# Antibody substitutions at the surface of a DUF2948 protein

The target is a DUF2948 domain-containing protein from Candidatus Pelagibacterales, possibly a single domain of it. The binder, an antibody Fv, meets it at a site formed by strands and their adjoining loops.

Target sequence: MKLNAIDTEELKIIATVLQDGLIEVNDVKYLPSIRTFVVMITRFMWEEKIVNKTNYRTKAVLVFEDVLAAHARNIDQMDKAKVLELLTFNFYYNKSKNIEIELLFNNDATIKLETEVVQAKLEDQGEPWTVDEINKNNDT

Starting Fv: VH: QVQLVQSGGGVVQPGRSLKLSCLASGYNITDSLMNWVKQRPGRGLEWIGRIDPDTGKAHYNQDFKDRFTISRDKSKNTLYLQMNSLRPEDTAVYYCARLLDTGLGDWGQGTLVTVSS VL: DIQMTQSPSTLSASVGDRVTITCKASENFINGLSWYQQKPGKAPKLLIYGASNLQTGVPSRFSGSGSGTDFTLTISSLQPDDFATYYCGQAAALPVTFGQGTKVEVK

The predicted pose of the binder on its target:
Amino acid sequence: MKLNAIDTEELKIIATVLQDGLIEVNDVKYLPSIRTFVVMITRFMWEEKIVNKTNYRTKAVLVFEDVLAAHARNIDQMDKAKVLELLTFNFYYNKSKNIEIELLFNNDATIKLETEVVQAKLEDQGEPWTVDEINKNNDT
Amino acid sequence: QVQLVQSGGGVVQPGRSLKLSCLASGYNITDSLMNWVKQRPGRGLEWIGRIDPDTGKAHYNQDFKDRFTISRDKSKNTLYLQMNSLRPEDTAVYYCARLLDTGLGDWGQGTLVTVSS
Amino acid sequence: DIQMTQSPSTLSASVGDRVTITCKASENFINGLSWYQQKPGKAPKLLIYGASNLQTGVPSRFSGSGSGTDFTLTISSLQPDDFATYYCGQAAALPVTFGQGTKVEVK
Repeated sequence: MKLNAIDTEELKIIATVLQDGLIEVNDVKYLPSIRTFVVMITRFMWEEKIVNKTNYRTKAVLVFEDVLAAHARNIDQMDKAKVLELLTFNFYYNKSKNIEIELLFNNDATIKLETEVVQAKLEDQGEPWTVDEINKNNDT
Repeated sequence: QVQLVQSGGGVVQPGRSLKLSCLASGYNITDSLMNWVKQRPGRGLEWIGRIDPDTGKAHYNQDFKDRFTISRDKSKNTLYLQMNSLRPEDTAVYYCARLLDTGLGDWGQGTLVTVSS
Repeated sequence: DIQMTQSPSTLSASVGDRVTITCKASENFINGLSWYQQKPGKAPKLLIYGASNLQTGVPSRFSGSGSGTDFTLTISSLQPDDFATYYCGQAAALPVTFGQGTKVEVK
């Protein structure tokens, strides 16, 4: 799968595709020198479950461009192997008319990005693999 | 070897303008976001703003955005700080600094500006 | 804005002492905290990045720790060259902010 987003409606589509995605803390990178935020996510392939009734996961790279700031809440960045479960995105404009993009995780953990425009990409990497009943138990 | 060599300081009267320079060598300034930092005598560090030298777009600390302008000349590998309507509290050492993913990793030697009536 | 609060403001120490400086951020941010050393008449020098990583050329007696909003710079055995002012800072969010500084001086 390869998705691009240039507005908040397209970001909502990416958020839906990434529901219940798993992120290791070590796979979260912000590169302020090029204003780029990158995360590797193990996403559940909802499209395969709907079409073929199969439970797959795959690695995907999520990239946000033009990122002026990256804040976190309730994330211990020294706990590199900690797994965060992505719930959804939240979006709003701040007083500077910049866009605040919030990645909301389980246990009240949050990453908040300040951007001037929406510019995001999601691209699947490598081969998917089968999982058992992923949405209700500890597949982490 | 990365170097940032600063110039353009001096003594000026209140209300006047001054333009500071920061010459980069050992890298192309368009490769990194560039910052200006103010330090009043005996005080801490205060960020003024930064510029993307490739596009020329800058972001400012609100305390400076109406009097100070950051610019660059890509052909001269040089960063500038234009300071207008100078006040006695602008008396400080001014540093240019290169933003790396590790933080402000390369600093100029500093330029003293004295605003005195 | 992310406020950075350092403690203590001034610290008197002798050569060989273990020195600890703390920095508290008003918000969490990605890429952790940087520590800078500044000697009189000189530009700041980056010591620590990402809260705990030593910059190239920095002696191993310097270490950083912490995460979230609470960070610590430690000098395991203070040397004469270490009497200076230390700043924490972050450039992950705008505006870029620094702590007010900690002066480490001879006891």

Numbering is sequential along each chain. The site includes the target's stretch from V28 to F37, the strand from L68 to A72, the loop around Q77, and I111 and E116. All structures and outcomes described here are computed predictions that have not been verified by experiment. Each step alters the running best, initially the starting Fv, and is compared with it.

## Contacts around the target's P32 and R35

Step 1 makes heavy-chain L100F, and the predicted effect is negative. The leucine, in CDR-H3, only grazes the target's P32 and S33, and the phenylalanine variant cannot be placed reliably. An aromatic ring may be too bulky beside this loop.

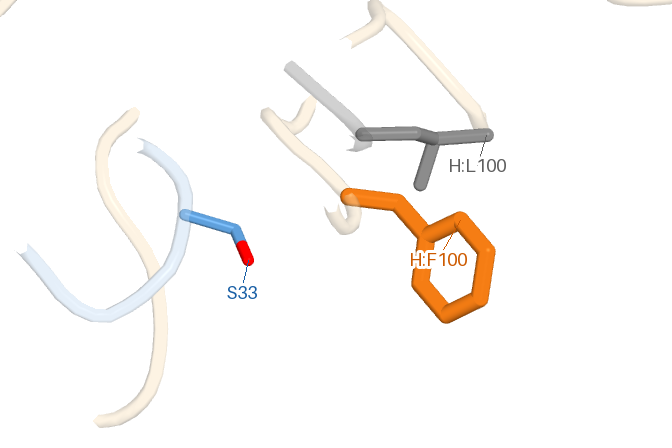
Heavy-chain L100F beside the target's S33, with the old side chain in gray, the new one in orange and the target in blue. The close-ups each come from a single predicted structure, whose polar contacts are dashed; the description keeps to bonds found in a majority of the models.

With heavy-chain D101L in step 2, the Fv is predicted to bind much more weakly. The aspartate rests against the target's L31 and P32 and hydrogen-bonds to the backbone and side chain of S33. The variant has no dependable pose, plausibly because a nonpolar side chain is ill suited to this polar spot.

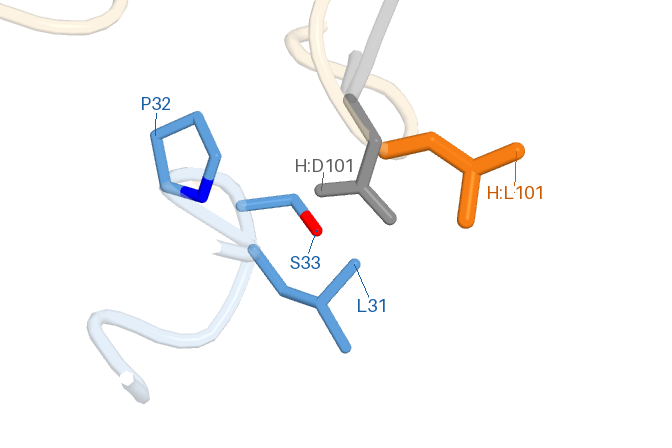
Heavy-chain D101L with the target's L31, P32 and S33.

Step 3, light-chain G32I, leaves the prediction essentially unchanged. This CDR-L1 glycine scarcely reaches the target's Q77, whereas isoleucine lies against the target's P32. The cost of fitting a branched side chain may offset the added contact, and the substitution is not kept.

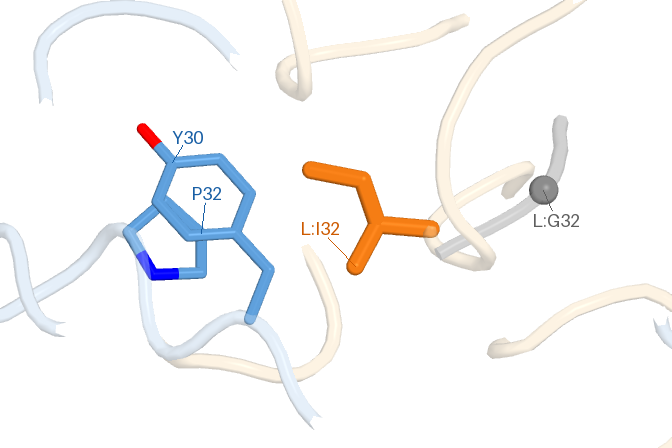
Light-chain G32I with the target's Y30 and P32.

In step 4, heavy-chain L99N comes out far behind in the prediction. Leucine covers the nonpolar ring of the target's P32, and with asparagine no convincing complex emerges. A polar amide is probably a poor partner for the proline.

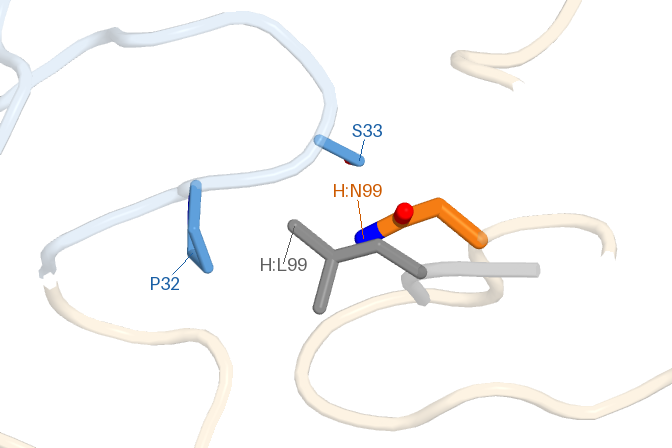
Heavy-chain L99N near the target's P32 and S33.

Step 5 introduces heavy-chain L100V, and the modelled interface improves. Valine itself only skims the target's S33. Its neighbour, heavy-chain D101, gives up its packing against the target's L31 and P32 and now hydrogen-bonds to S33 through its own backbone, while light-chain I30 gains contact with the target's V28. The smaller residue may therefore act indirectly, letting CDR-H3 settle against the target loop. This variant becomes the running best.

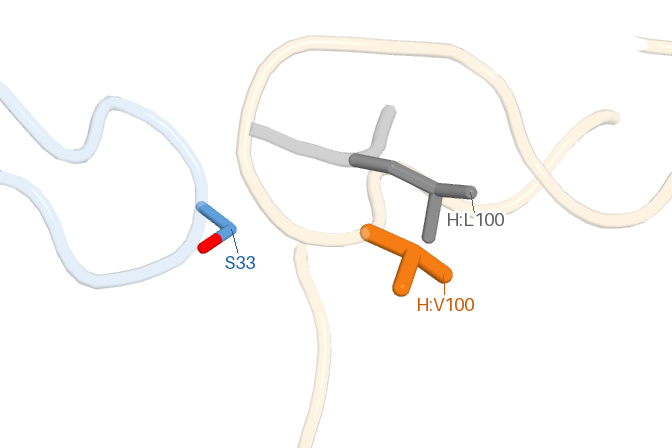
Heavy-chain L100V beside the target's S33.

For heavy-chain T102I, in step 6, the predicted effect is strongly negative. Threonine sits against the target's P32, and the isoleucine variant finds no well-defined placement. Both residues are β-branched, so the extra bulk or the missing hydroxyl is the likelier cause.

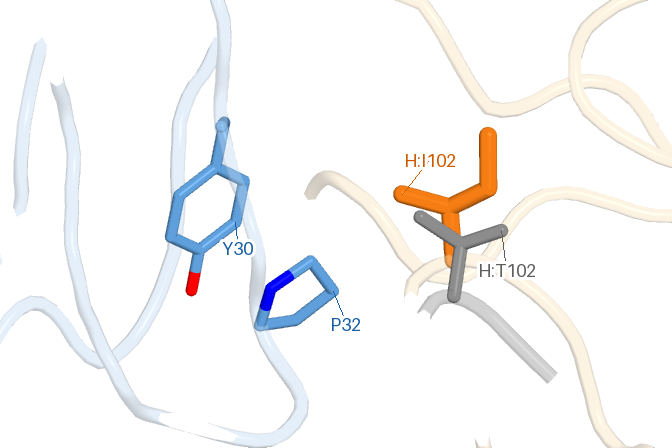
Heavy-chain T102I with the target's Y30 and P32.

Light-chain A91L, in step 7, comes out level in the prediction and is not carried forward. The CDR-L3 alanine lies at the edge of contact with the target's P32. Leucine merely brushes P32 and the nearby Y30, apparently burying too little surface to matter.

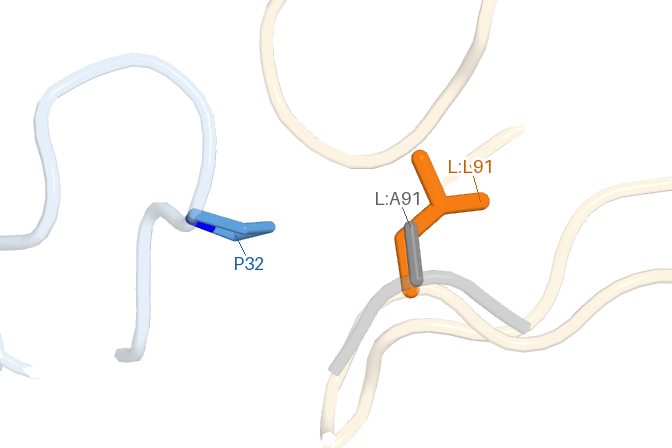
Light-chain A91L beside the target's P32.

Step 8 makes heavy-chain D52S, and the modelled interface deteriorates sharply. This CDR-H2 aspartate forms a salt bridge with the target's R35. Serine is shorter and uncharged, and the variant's position on the target becomes uncertain, which suggests that the charge pair anchors the heavy chain.

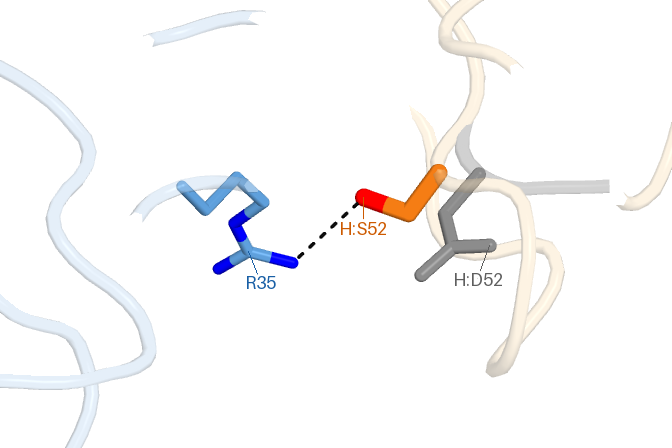
Heavy-chain D52S with the target's R35.

## CDR-L1 and the target's strands

The step 9 variant, light-chain F29N, is predicted to bind far more weakly. F29 hydrogen-bonds to the target's Q77 through its backbone, which asparagine could also do, yet no reliable pose results. The contacts do not explain the loss, although the ring may support the shape of CDR-L1.

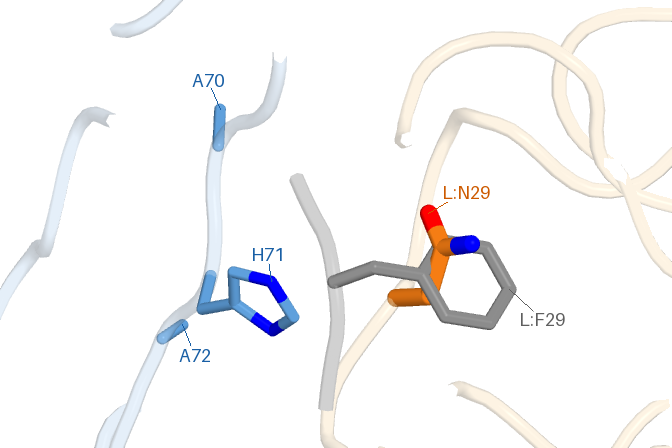
Light-chain F29N, overlaid on the earlier design's pose, with the target's A70, H71 and A72.

In step 10, light-chain G32A comes out ahead in the prediction. Glycine has no consistent target contact at this stage, while the alanine methyl meets the target's P32. Light-chain N28 also gains contact with the target's R73, although packing is lost between heavy-chain K57 and the target's E116, and between light-chain A92 and the target's Y30. A methyl may reach the proline without the crowding that isoleucine could cause. The substitution joins heavy-chain L100V in the running best.

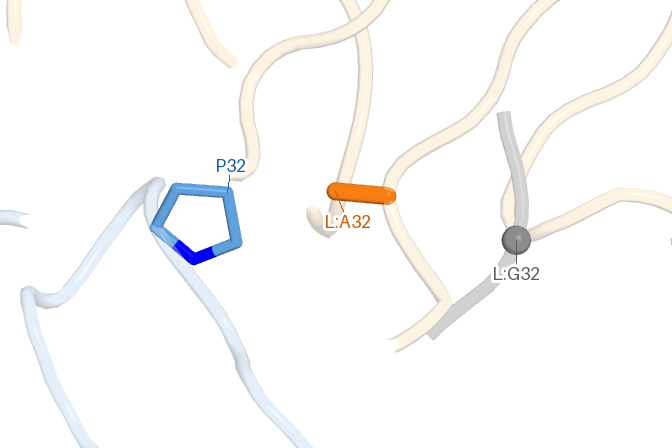
Light-chain G32A beside the target's P32, with the previous binder overlaid on the new pose.

Step 11 tests light-chain I30W, with a strongly negative predicted effect. Isoleucine occupies a hydrophobic pocket lined by the target's V28, Y30, F37, A70, A72 and I111, and its backbone pairs with that of A70. The tryptophan variant cannot be docked with confidence, most likely because the indole is too large for the pocket.

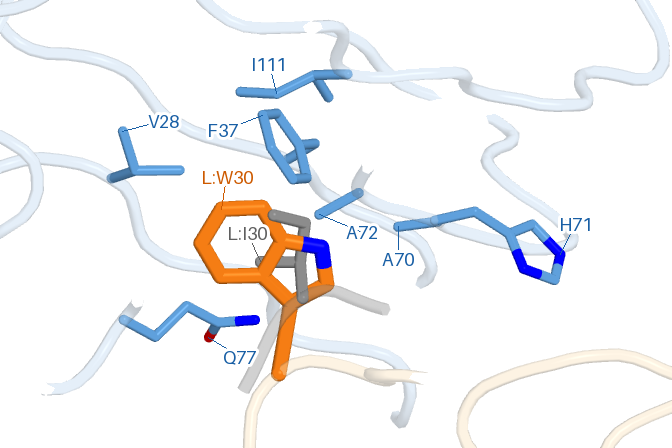
Light-chain I30W among the target's V28, F37, A70, H71, A72, Q77 and I111.

With light-chain F29I in step 12, the modelled interface deteriorates. The backbone hydrogen bond to the target's Q77 disappears. Light-chain I30 loses the target's Y30 and F37, and light-chain N28 loses the target's R73. New contacts from light-chain I30 and A91, to the target's H71 and P32 respectively, do not compensate. Together with the asparagine result, this suggests that phenylalanine positions the loop and that an aliphatic residue only partly replaces it.

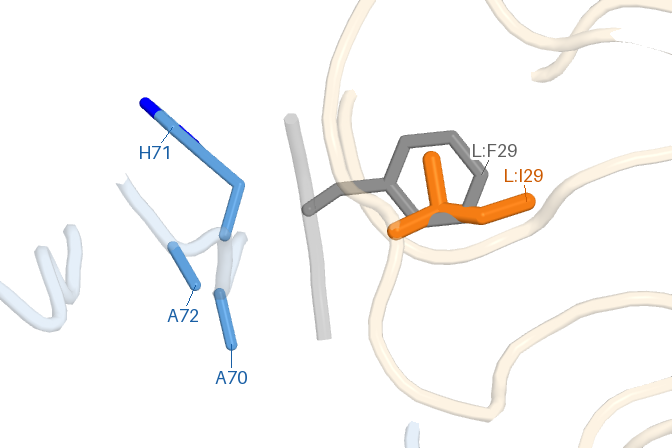
Light-chain F29I near the target's A70, H71 and A72.

Light-chain I30V, in step 13, is predicted to bind about as tightly as the running best. Valine retains the backbone pairing and the contacts with the target's Y30, F37, A70 and I111, but no longer reaches V28 or A72. The pocket seems to tolerate a slightly smaller branched residue, and the running best keeps isoleucine.

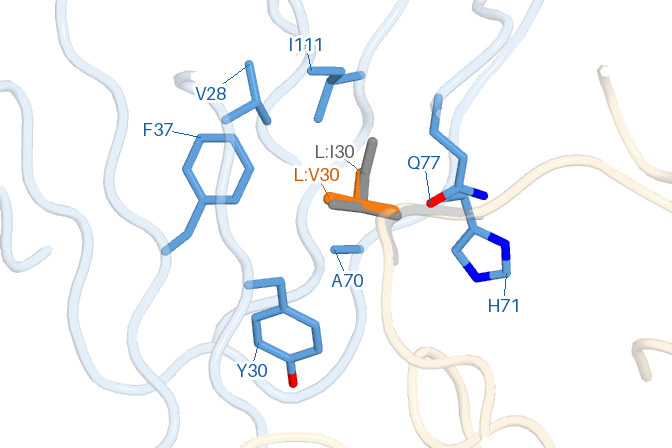
Light-chain I30V among the target's V28, Y30, F37, A70, H71, Q77 and I111.

Step 14, light-chain N28F, falls far behind in the prediction. Both residues contact the target's A72 and pair with its backbone, but phenylalanine loses the packing against the target's R73 and the hydrogen bond to the R73 backbone. Light-chain A92 regains the target's Y30 without making up the difference. The exposed backbone here appears to favor a small polar partner.

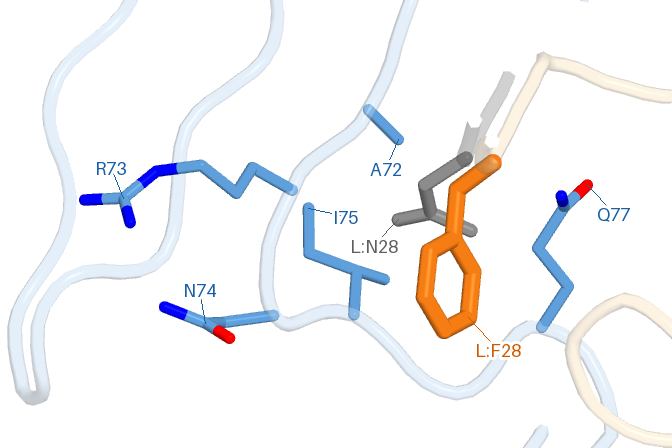
Light-chain N28F with the target's A72, R73, N74, I75 and Q77.

## CDR-H3 and CDR-L3 at the target's P32 and S33

In step 15, heavy-chain D101E has a negative predicted effect. Glutamate preserves both the charge and the hydrogen bonding from its backbone to the target's S33, and only the contact between light-chain N28 and the target's R73 is lost. The local contacts do not account for the result, though the longer side chain may fit less well.

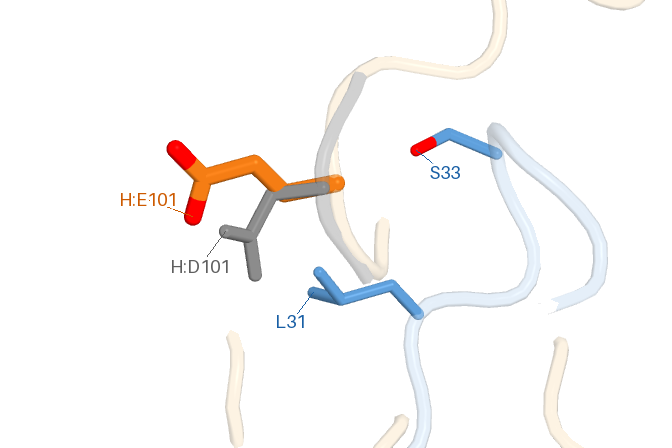
Heavy-chain D101E with the target's L31 and S33.

Step 16 makes heavy-chain D101I, and the Fv is predicted to bind much more weakly. Although the aspartate now engages the target's S33 through its backbone, the isoleucine variant yields no trustworthy pose. Alongside leucine and glutamate, this points to a preference for a short, polar side chain, perhaps to maintain the loop's conformation.

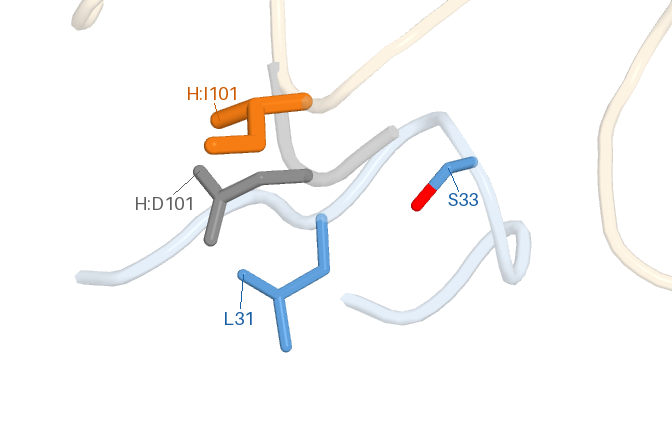
Heavy-chain D101I with the target's L31 and S33.

Step 17 repeats light-chain A91L, and the variant is predicted to bind more tightly. Alanine only grazes the target's Y30 and P32, whereas leucine now rests against P32. Light-chain N28 gains a hydrogen bond to the target's Q77 as light-chain N31 loses its own, and light-chain N28 and I30 lose contact with the target's R73 and A72, respectively. The only sequence difference from step 7 is light-chain G32A, so that alanine probably helps seat the leucine. The substitution is kept.

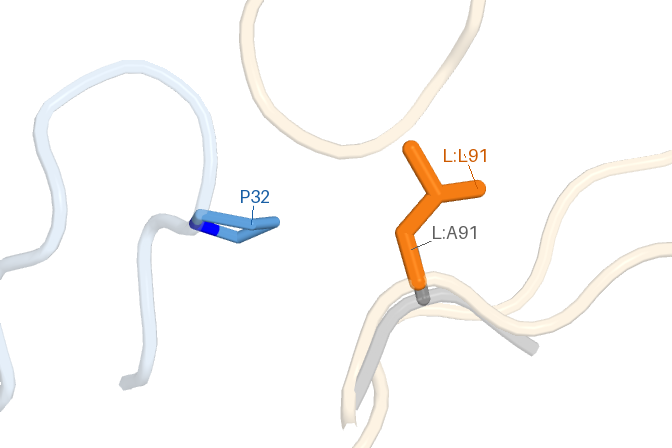
Light-chain A91L next to the target's P32.

## The interface as a whole

The best design overall combines heavy-chain L100V with light-chain G32A/A91L. It comes out far ahead of the starting Fv in the prediction, and its interface is modelled with confidence.

Final Fv: VH: QVQLVQSGGGVVQPGRSLKLSCLASGYNITDSLMNWVKQRPGRGLEWIGRIDPDTGKAHYNQDFKDRFTISRDKSKNTLYLQMNSLRPEDTAVYYCARLVDTGLGDWGQGTLVTVSS VL: DIQMTQSPSTLSASVGDRVTITCKASENFINALSWYQQKPGKAPKLLIYGASNLQTGVPSRFSGSGSGTDFTLTISSLQPDDFATYYCGQLAALPVTFGQGTKVEVK

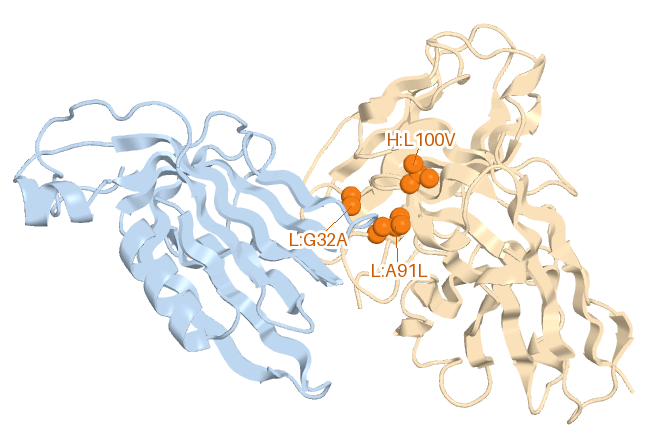
The final complex, with the target in pale blue, the binder in pale orange and side chains that differ from the start as orange spheres.

The predictions favor a binder that surrounds the target's P32 with closely fitted, mostly nonpolar side chains: heavy-chain L99 and T102, and light-chain A32 together with L91. Beside the target's S33, they favor a compact valine at heavy-chain position 100 and aspartate at 101, while the target's R35 calls for the negative charge of heavy-chain D52.

Along the target's A70 to A72 strand, the favored arrangement combines backbone pairing with a small polar residue at light-chain position 28, phenylalanine at 29, and isoleucine or valine in the pocket at 30. The predictions argue against aromatic bulk at heavy-chain 100 or light-chain 28 and 30, large aliphatic residues at heavy-chain 101 and 102, asparagine at heavy-chain 99 or light-chain 29, and loss of the salt bridge to the target's R35.